The target was a lipoprotein with a Yx(FWY)xxD motif from the Terrabacteria group, possibly one domain of the full protein.

Target sequence: MNAQEKVLTSPDGFTLYYLTVDTATAPKCTGACLSTWPPLLTNGNPSSMVPLTGTLTVAMNANGDQVAYNGHLLYRYAGDKAKGDAKGEGLQAFGGVWKVATPSLTVAG

Starting binder, an 88-residue minibinder: SNSKKIWNLSEEQMEKMRKTLKRLMRLAGSKKEIDIEKLSPEELRDLMKDYLKILEEDDDDEGSEEVKEVIRDYRELDKIIKELEKKQ

Modelled complex:
Amino acid sequence: MNAQEKVLTSPDGFTLYYLTVDTATAPKCTGACLSTWPPLLTNGNPSSMVPLTGTLTVAMNANGDQVAYNGHLLYRYAGDKAKGDAKGEGLQAFGGVWKVATPSLTVAG
Amino acid sequence: SNSKKIWNLSEEQMEKMRKTLKRLMRLAGSKKEIDIEKLSPEELRDLMKDYLKILEEDDDDEGSEEVKEVIRDYRELDKIIKELEKKQ
């Protein structure tokens, strides 16, 4: 019973995702893509309520000041209606695969 | 390099894609304002996929005739696009 195989979540508790083909400065998910995959944006330095082994950064890109974890841009999924939902995992759209972001996510390539 | 997919869709087919996306967004409860006229065929396809999945996961009790109709329209469009991809 180790609930710490957790996913990264937004401050309001919703699951965060990344798109496998993204780069932090040139996201493939922009414009209308953001209607189903809202970017996690910040007005300041990103922080975590729990210790993370990876690095939170801010990528200034076409979506705004977008939070990245280990170089992976972070998004929400509009289909997640409740905290704990991870309905976006594995979706293939916008040139790549959408995956749940986890604390163990390796540095973007 | 990026193998750009250029689908030779008729204006009628493009309009059907736009109408289908509008219906999917409405049925899925989206309030987003998107300039659908600016979307590429590939963007239209990807968004229809996303909104269809949202609709199917969110509300099984919306098996109304409108939902069934929009799913049918999506499947017809998907079939057309797959045929065009084979011709490239």

The site comprised a helical stretch of the target (A32, L34, S35, T36), a strand (L91, Q92, A93) and loop residues including W37, Y77 to G79, K87 and F94. The binder faced it with its second helix and the preceding loop. Mutated positions below belong to the binder. All structures and changes in binding were computed, not measured.

The first mutant changed L to W at position 39, a loop residue grazing target A32, and D to S at position 46, which lay against target A93 and F94 and hydrogen-bonded to the F94 backbone. This sequence was predicted to bind far more loosely than the start. No reliable complex emerged, although the shorter serine may have failed to reach the backbone.

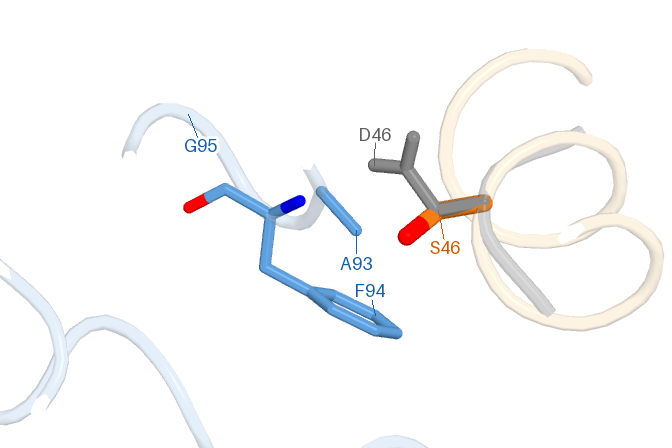
D to S at position 46, overlaid on the earlier pose near target A93 and F94, with the old side chain gray, the new one orange and target residues blue. These views use one predicted model apiece and draw its polar contacts as dashes; the discussion ignores those that don't recur across predictions.

The next mutant combined I to V at position 34, K to Y at 49, I to F at 54 and E to Y at 57. The original residues met, respectively, target A32 and S35, the Q92 backbone, Y77 to G79, and K87. Predicted affinity came out far behind the running best. The placement was uncertain, and no single mutation could be blamed.

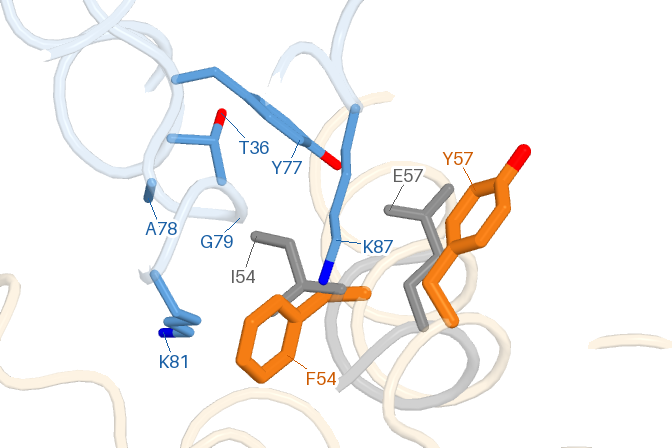
I to F at position 54 and E to Y at 57, overlaid on the earlier pose near target Y77, A78, G79 and K87.

I to N at position 34 was paired with L to Q at 47. Both original residues touched target A32, with the isoleucine also reaching S35 and the leucine F94. The models indicated a probable large loss in affinity. No dependable pose was found, plausibly because polar amides suited this largely nonpolar contact poorly.

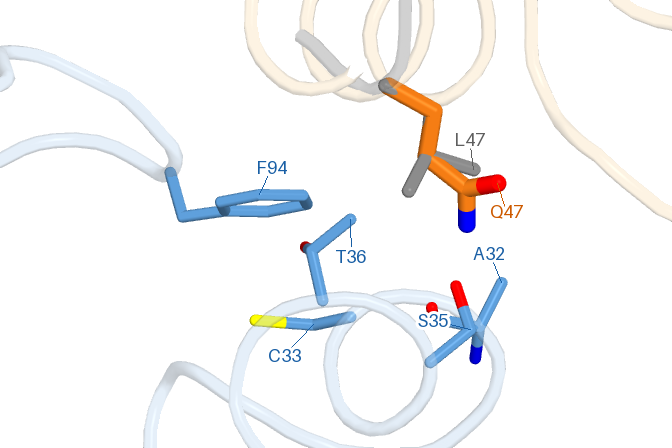
L to Q at position 47, overlaid on the earlier pose near target A32 and F94.

Another mutant carried K to L at position 49, D to Y at 50, E to D at 57 and D to H at 58. Binder K49 had hydrogen-bonded to the target Q92 backbone and D50 to target T36 and W37, while E57 touched target K87 and D58 had no steady partner. The prediction was a severe regression. The complex was unresolved, though tyrosine may have been too bulky at position 50.

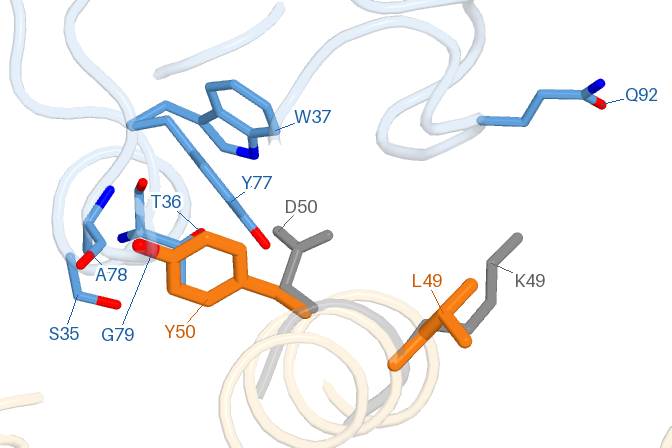
D to Y at position 50 and K to L at 49, overlaid on the earlier pose near target T36, W37 and Q92.

K to R at position 49 and Y to H at 51 altered the hydrogen-bond partners of target Q92 and S35, respectively; the tyrosine had also rested on target T36. The pair was predicted to reduce affinity sharply. With no reliable pose, contacts could not explain why such modest changes cost so much.

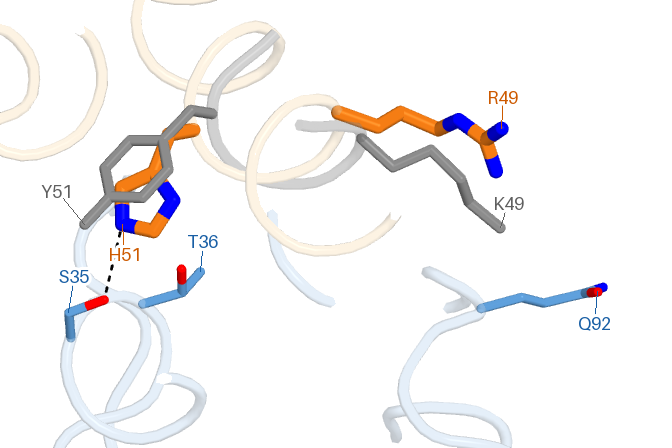
Y to H at position 51 and K to R at 49, with target S35, T36 and Q92.

Y to W at position 51, beside target S35 and T36, was combined with E to D at 57, beside target K87. This sequence was predicted to bind about as tightly as the running best and was not retained. The tryptophan lay against S35 and hydrogen-bonded to T36, while the aspartate only grazed K87. Binder D50 lost its bond to T36 and binder L39 settled against target A32, so gains and losses may have cancelled.

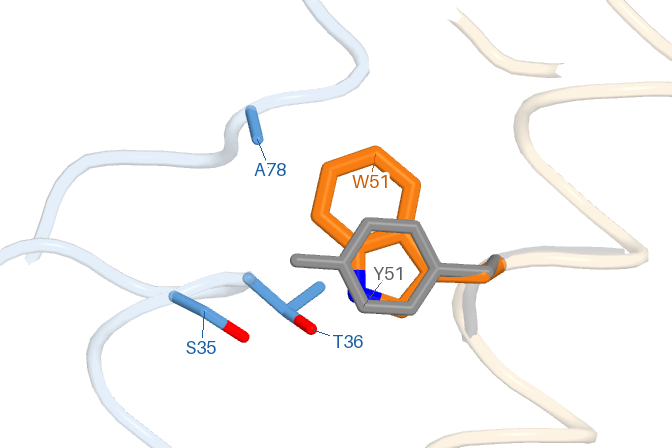
Y to W at position 51, with target S35, T36 and A78.

I to W at position 34, which contacted target A32 and S35, came with D to N at 58, which had no steady contact. Computed affinity fell far behind the running best. No trustworthy pose was obtained; the indole may have overfilled the space beside the target helix.

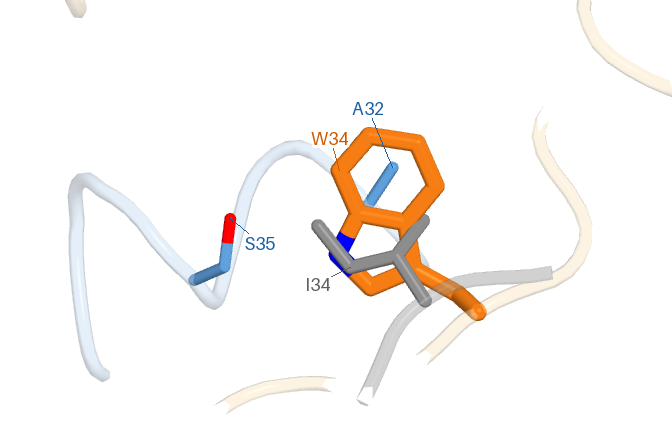
I to W at position 34, with target A32 and S35.

Y to S at position 51 replaced the ring at target S35 and T36, and E to D at 57 shortened the side chain at target K87. A large loss in affinity was the predicted result, with no settled pose. This mutant differed from the tryptophan one only at position 51, suggesting that serine was too short there.

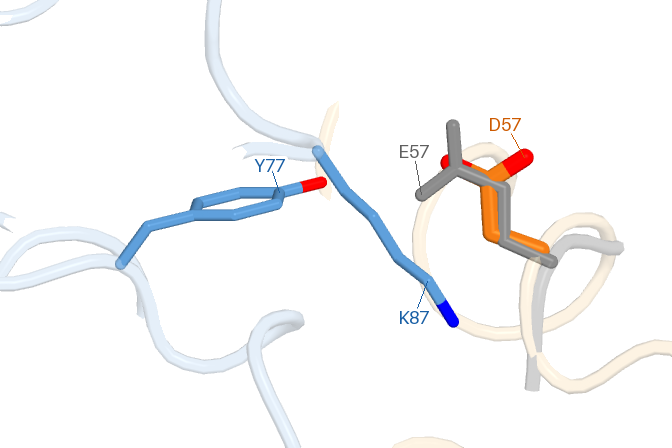
E to D at position 57, with target Y77 and K87.

K to P at position 53, which leaned on target L91, was joined by D to N at the unengaged position 58. The mutant was a predicted regression from the running best. Its pose was uncertain, and proline probably disturbed the binder's second helix, since it cannot donate a backbone hydrogen bond.

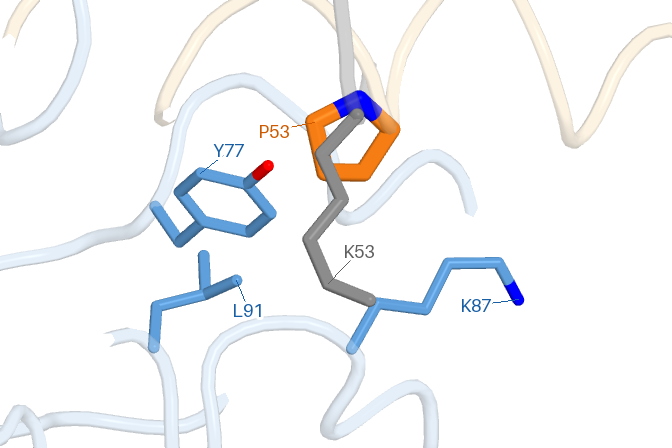
K to P at position 53, with target Y77, K87 and L91.

K to Y at position 32, a loop residue touching target S35, was combined with E to D at 57, next to target K87. The pair was predicted to enhance affinity and became the running best. The tyrosine covered target L34 as well as S35, while the aspartate stayed near K87. Wider nonpolar contact was a likely contributor, although neither mutation was tested alone.

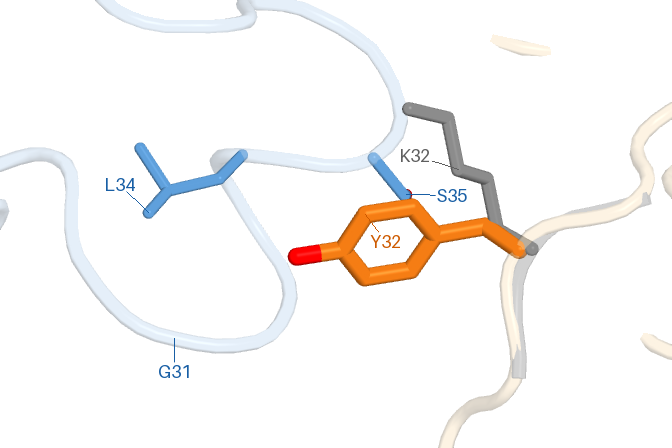
K to Y at position 32, with target G31, L34 and S35.

The following mutant changed S to Y at position 3, which had no target contact, and K to F at 49, which hydrogen-bonded to the target Q92 backbone. It was predicted to bind more tightly, and both mutations were carried forward. Binder Y3 made no steady contact, whereas F49 gave up the hydrogen bond and lay against target L91. Covering that leucine was the more plausible source of the gain.

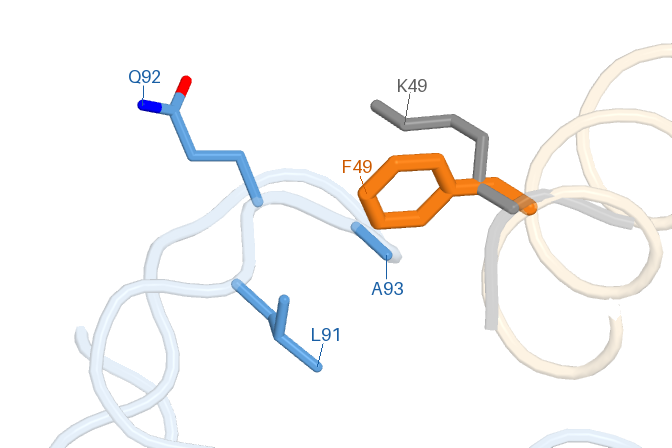
K to F at position 49, with target L91, Q92 and A93.

Y to F at position 51 removed the hydroxyl from the residue bonded to target S35, and D to E at 57 lengthened one that now only brushed target K87. Predicted affinity came out behind the running best. The phenylalanine still touched target T36 but made no hydrogen bond, a loss that the glutamate's new salt bridge to K87 apparently did not offset.

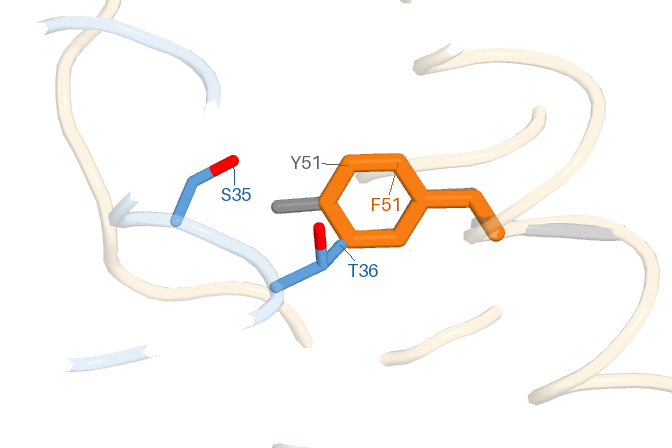
Y to F at position 51, with target S35 and T36.

D to S at position 50, the hydrogen-bond partner of target T36 and W37, was also tried with D to E at 57, near target K87. The models pointed to a loss in affinity. The serine touched only T36, while the glutamate contacted K87 and formed a backbone hydrogen bond with it. Serine may have given up polar bonds without adding nonpolar contact in return.

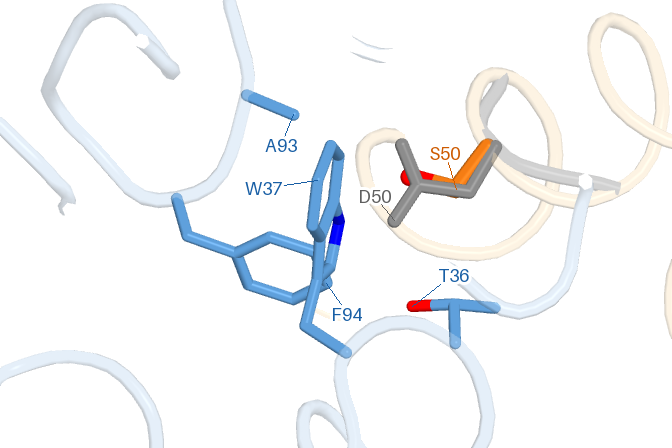
D to S at position 50, with target T36, W37, A93 and F94.

Y to R at position 32, over target L34 and S35, accompanied D to L at 58, which in the running best formed a salt bridge with target K81. The prediction was a large regression, without a reliable complex. Loss of the ring, the salt bridge or both could have been responsible.

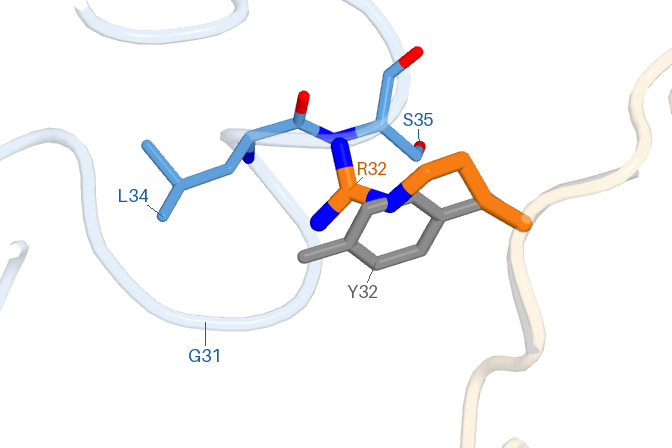
Y to R at position 32, overlaid on the earlier pose near target G31, L34 and S35.

D to W at position 46 and Y to F at 51 replaced residues hydrogen-bonded to the target F94 backbone and target S35, respectively. Together they were predicted to reduce affinity greatly. The tryptophan still touched target A93 and F94, and the phenylalanine target T36, but both hydrogen bonds disappeared and binder Y32 left target L34. The drop exceeded that of the earlier F51 mutant, suggesting a role for the aspartate's bond.

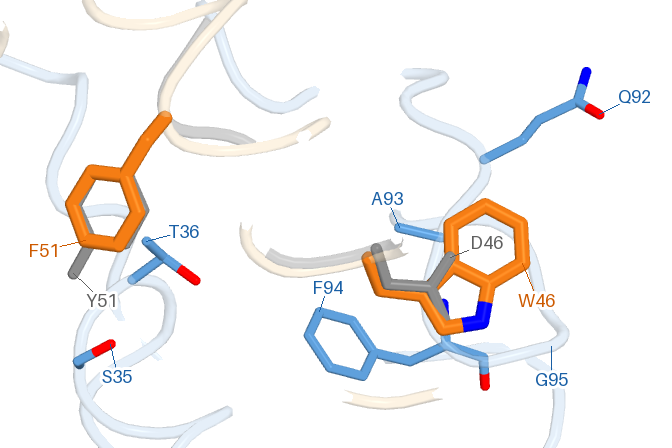
D to W at position 46 and Y to F at 51, with target S35, T36, A93 and F94.

Y to H at position 32, over target L34 and S35, was paired with L to V at 47, against target A32 and F94. Predicted binding was essentially unchanged, and the running best stood. The histidine kept only S35, the valine kept both partners, and binder L39 moved against A32, perhaps compensating for the smaller side chains.

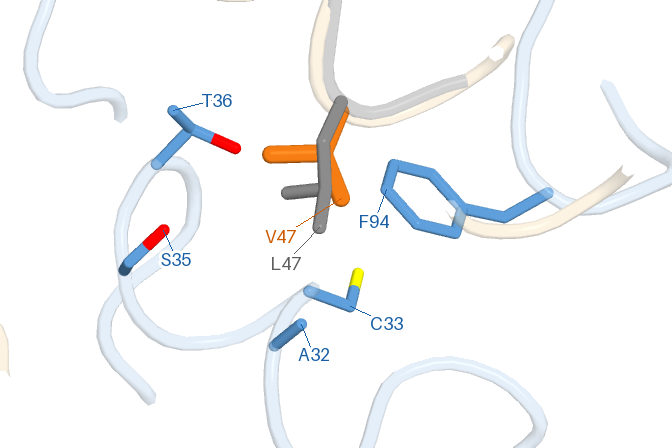
L to V at position 47, with target A32 and F94.

A further mutant combined S to I at position 30, D to L at 50, Y to Q at 51 and D to Q at 58. Binder S30 had no steady contact, D50 hydrogen-bonded to target T36 and W37, Y51 to target S35, and D58 paired with target K81. Computed affinity came out ahead, making this the running best. The isoleucine reached S35, Q51 hydrogen-bonded to T36, and Q58 lost the salt bridge. The leucine nestled among target T36, W37, L91, A93 and F94. Filling this largely hydrophobic patch may have outweighed the lost polar bonds, although no mutation was isolated.

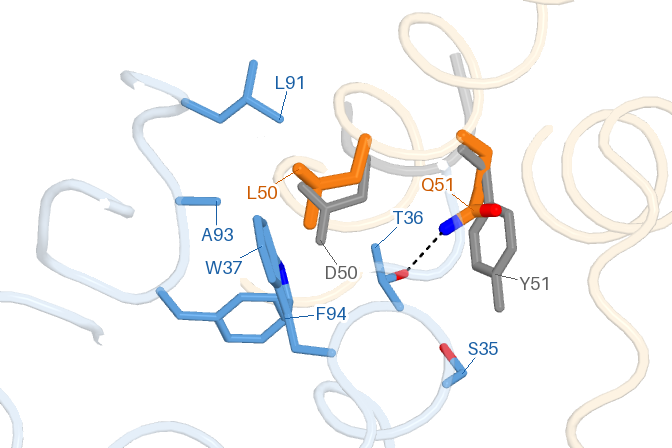
D to L at position 50 and Y to Q at 51, with target S35, T36, W37, L91, A93 and F94.

W to Y at position 7, M to K at 25, E to K at 56 and D to E at 78 were introduced together. Only the methionine had touched the target, lightly, at S35. The models indicated no real difference in affinity, and the mutations were not kept. None of the new residues made steady contact, which probably explained the result, although binder Q51 lost its bond to target T36.

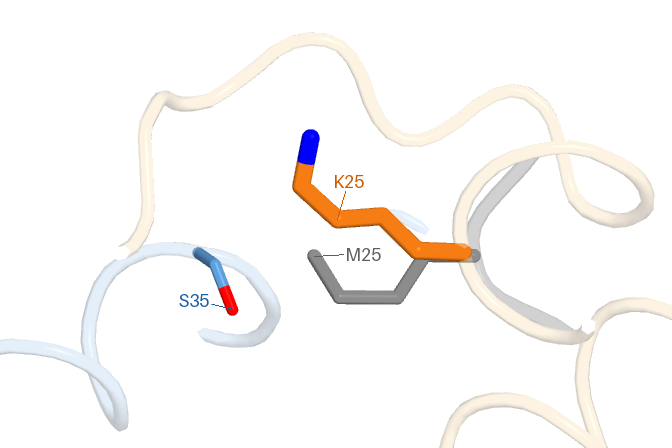
M to K at position 25, with target S35.

The best design overall carried Y3, I30, Y32, F49, L50, Q51, D57 and Q58. It had a confidently modelled interface and was predicted to bind far better than the start.

Final sequence: SNYKKIWNLSEEQMEKMRKTLKRLMRLAGIKYEIDIEKLSPEELRDLMFLQLKILEDQDDDEGSEEVKEVIRDYRELDKIIKELEKKQ

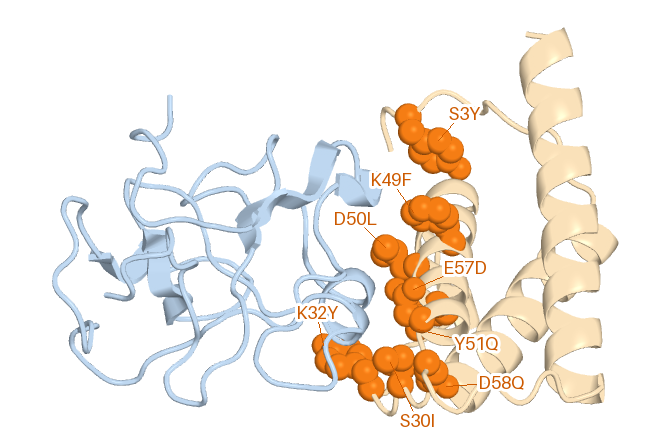
The final complex, with the target pale blue, the binder pale orange and side chains differing from the start as orange spheres.

The predictions favored nonpolar coverage of this target, supported by a few polar contacts. On the binder's second helix, that meant leucine at position 50 against target W37, L91, A93 and F94, phenylalanine at 49 against L91, and leucine or valine at 47 against target A32 and F94. Binder K53 and I54 stayed against target L91 and Y77 to G79, respectively. In the loop, isoleucines at 30 and 34 and a ring at 32 covered target A32, L34 and S35. The favored polar residues were aspartate at 46, bonded to the target F94 backbone, and a long hydrogen-bonding side chain at 51 (glutamine, tyrosine or tryptophan) near target S35 and T36. Salt bridges to target K81 and K87 appeared dispensable.

The predictions disfavored proline in the second helix, replacing the binder's D46 or I34, glutamine at 47, serine or tyrosine at 50, and serine, histidine or phenylalanine at 51. Because every mutant carried more than one mutation, these preferences remained inferences from combinations.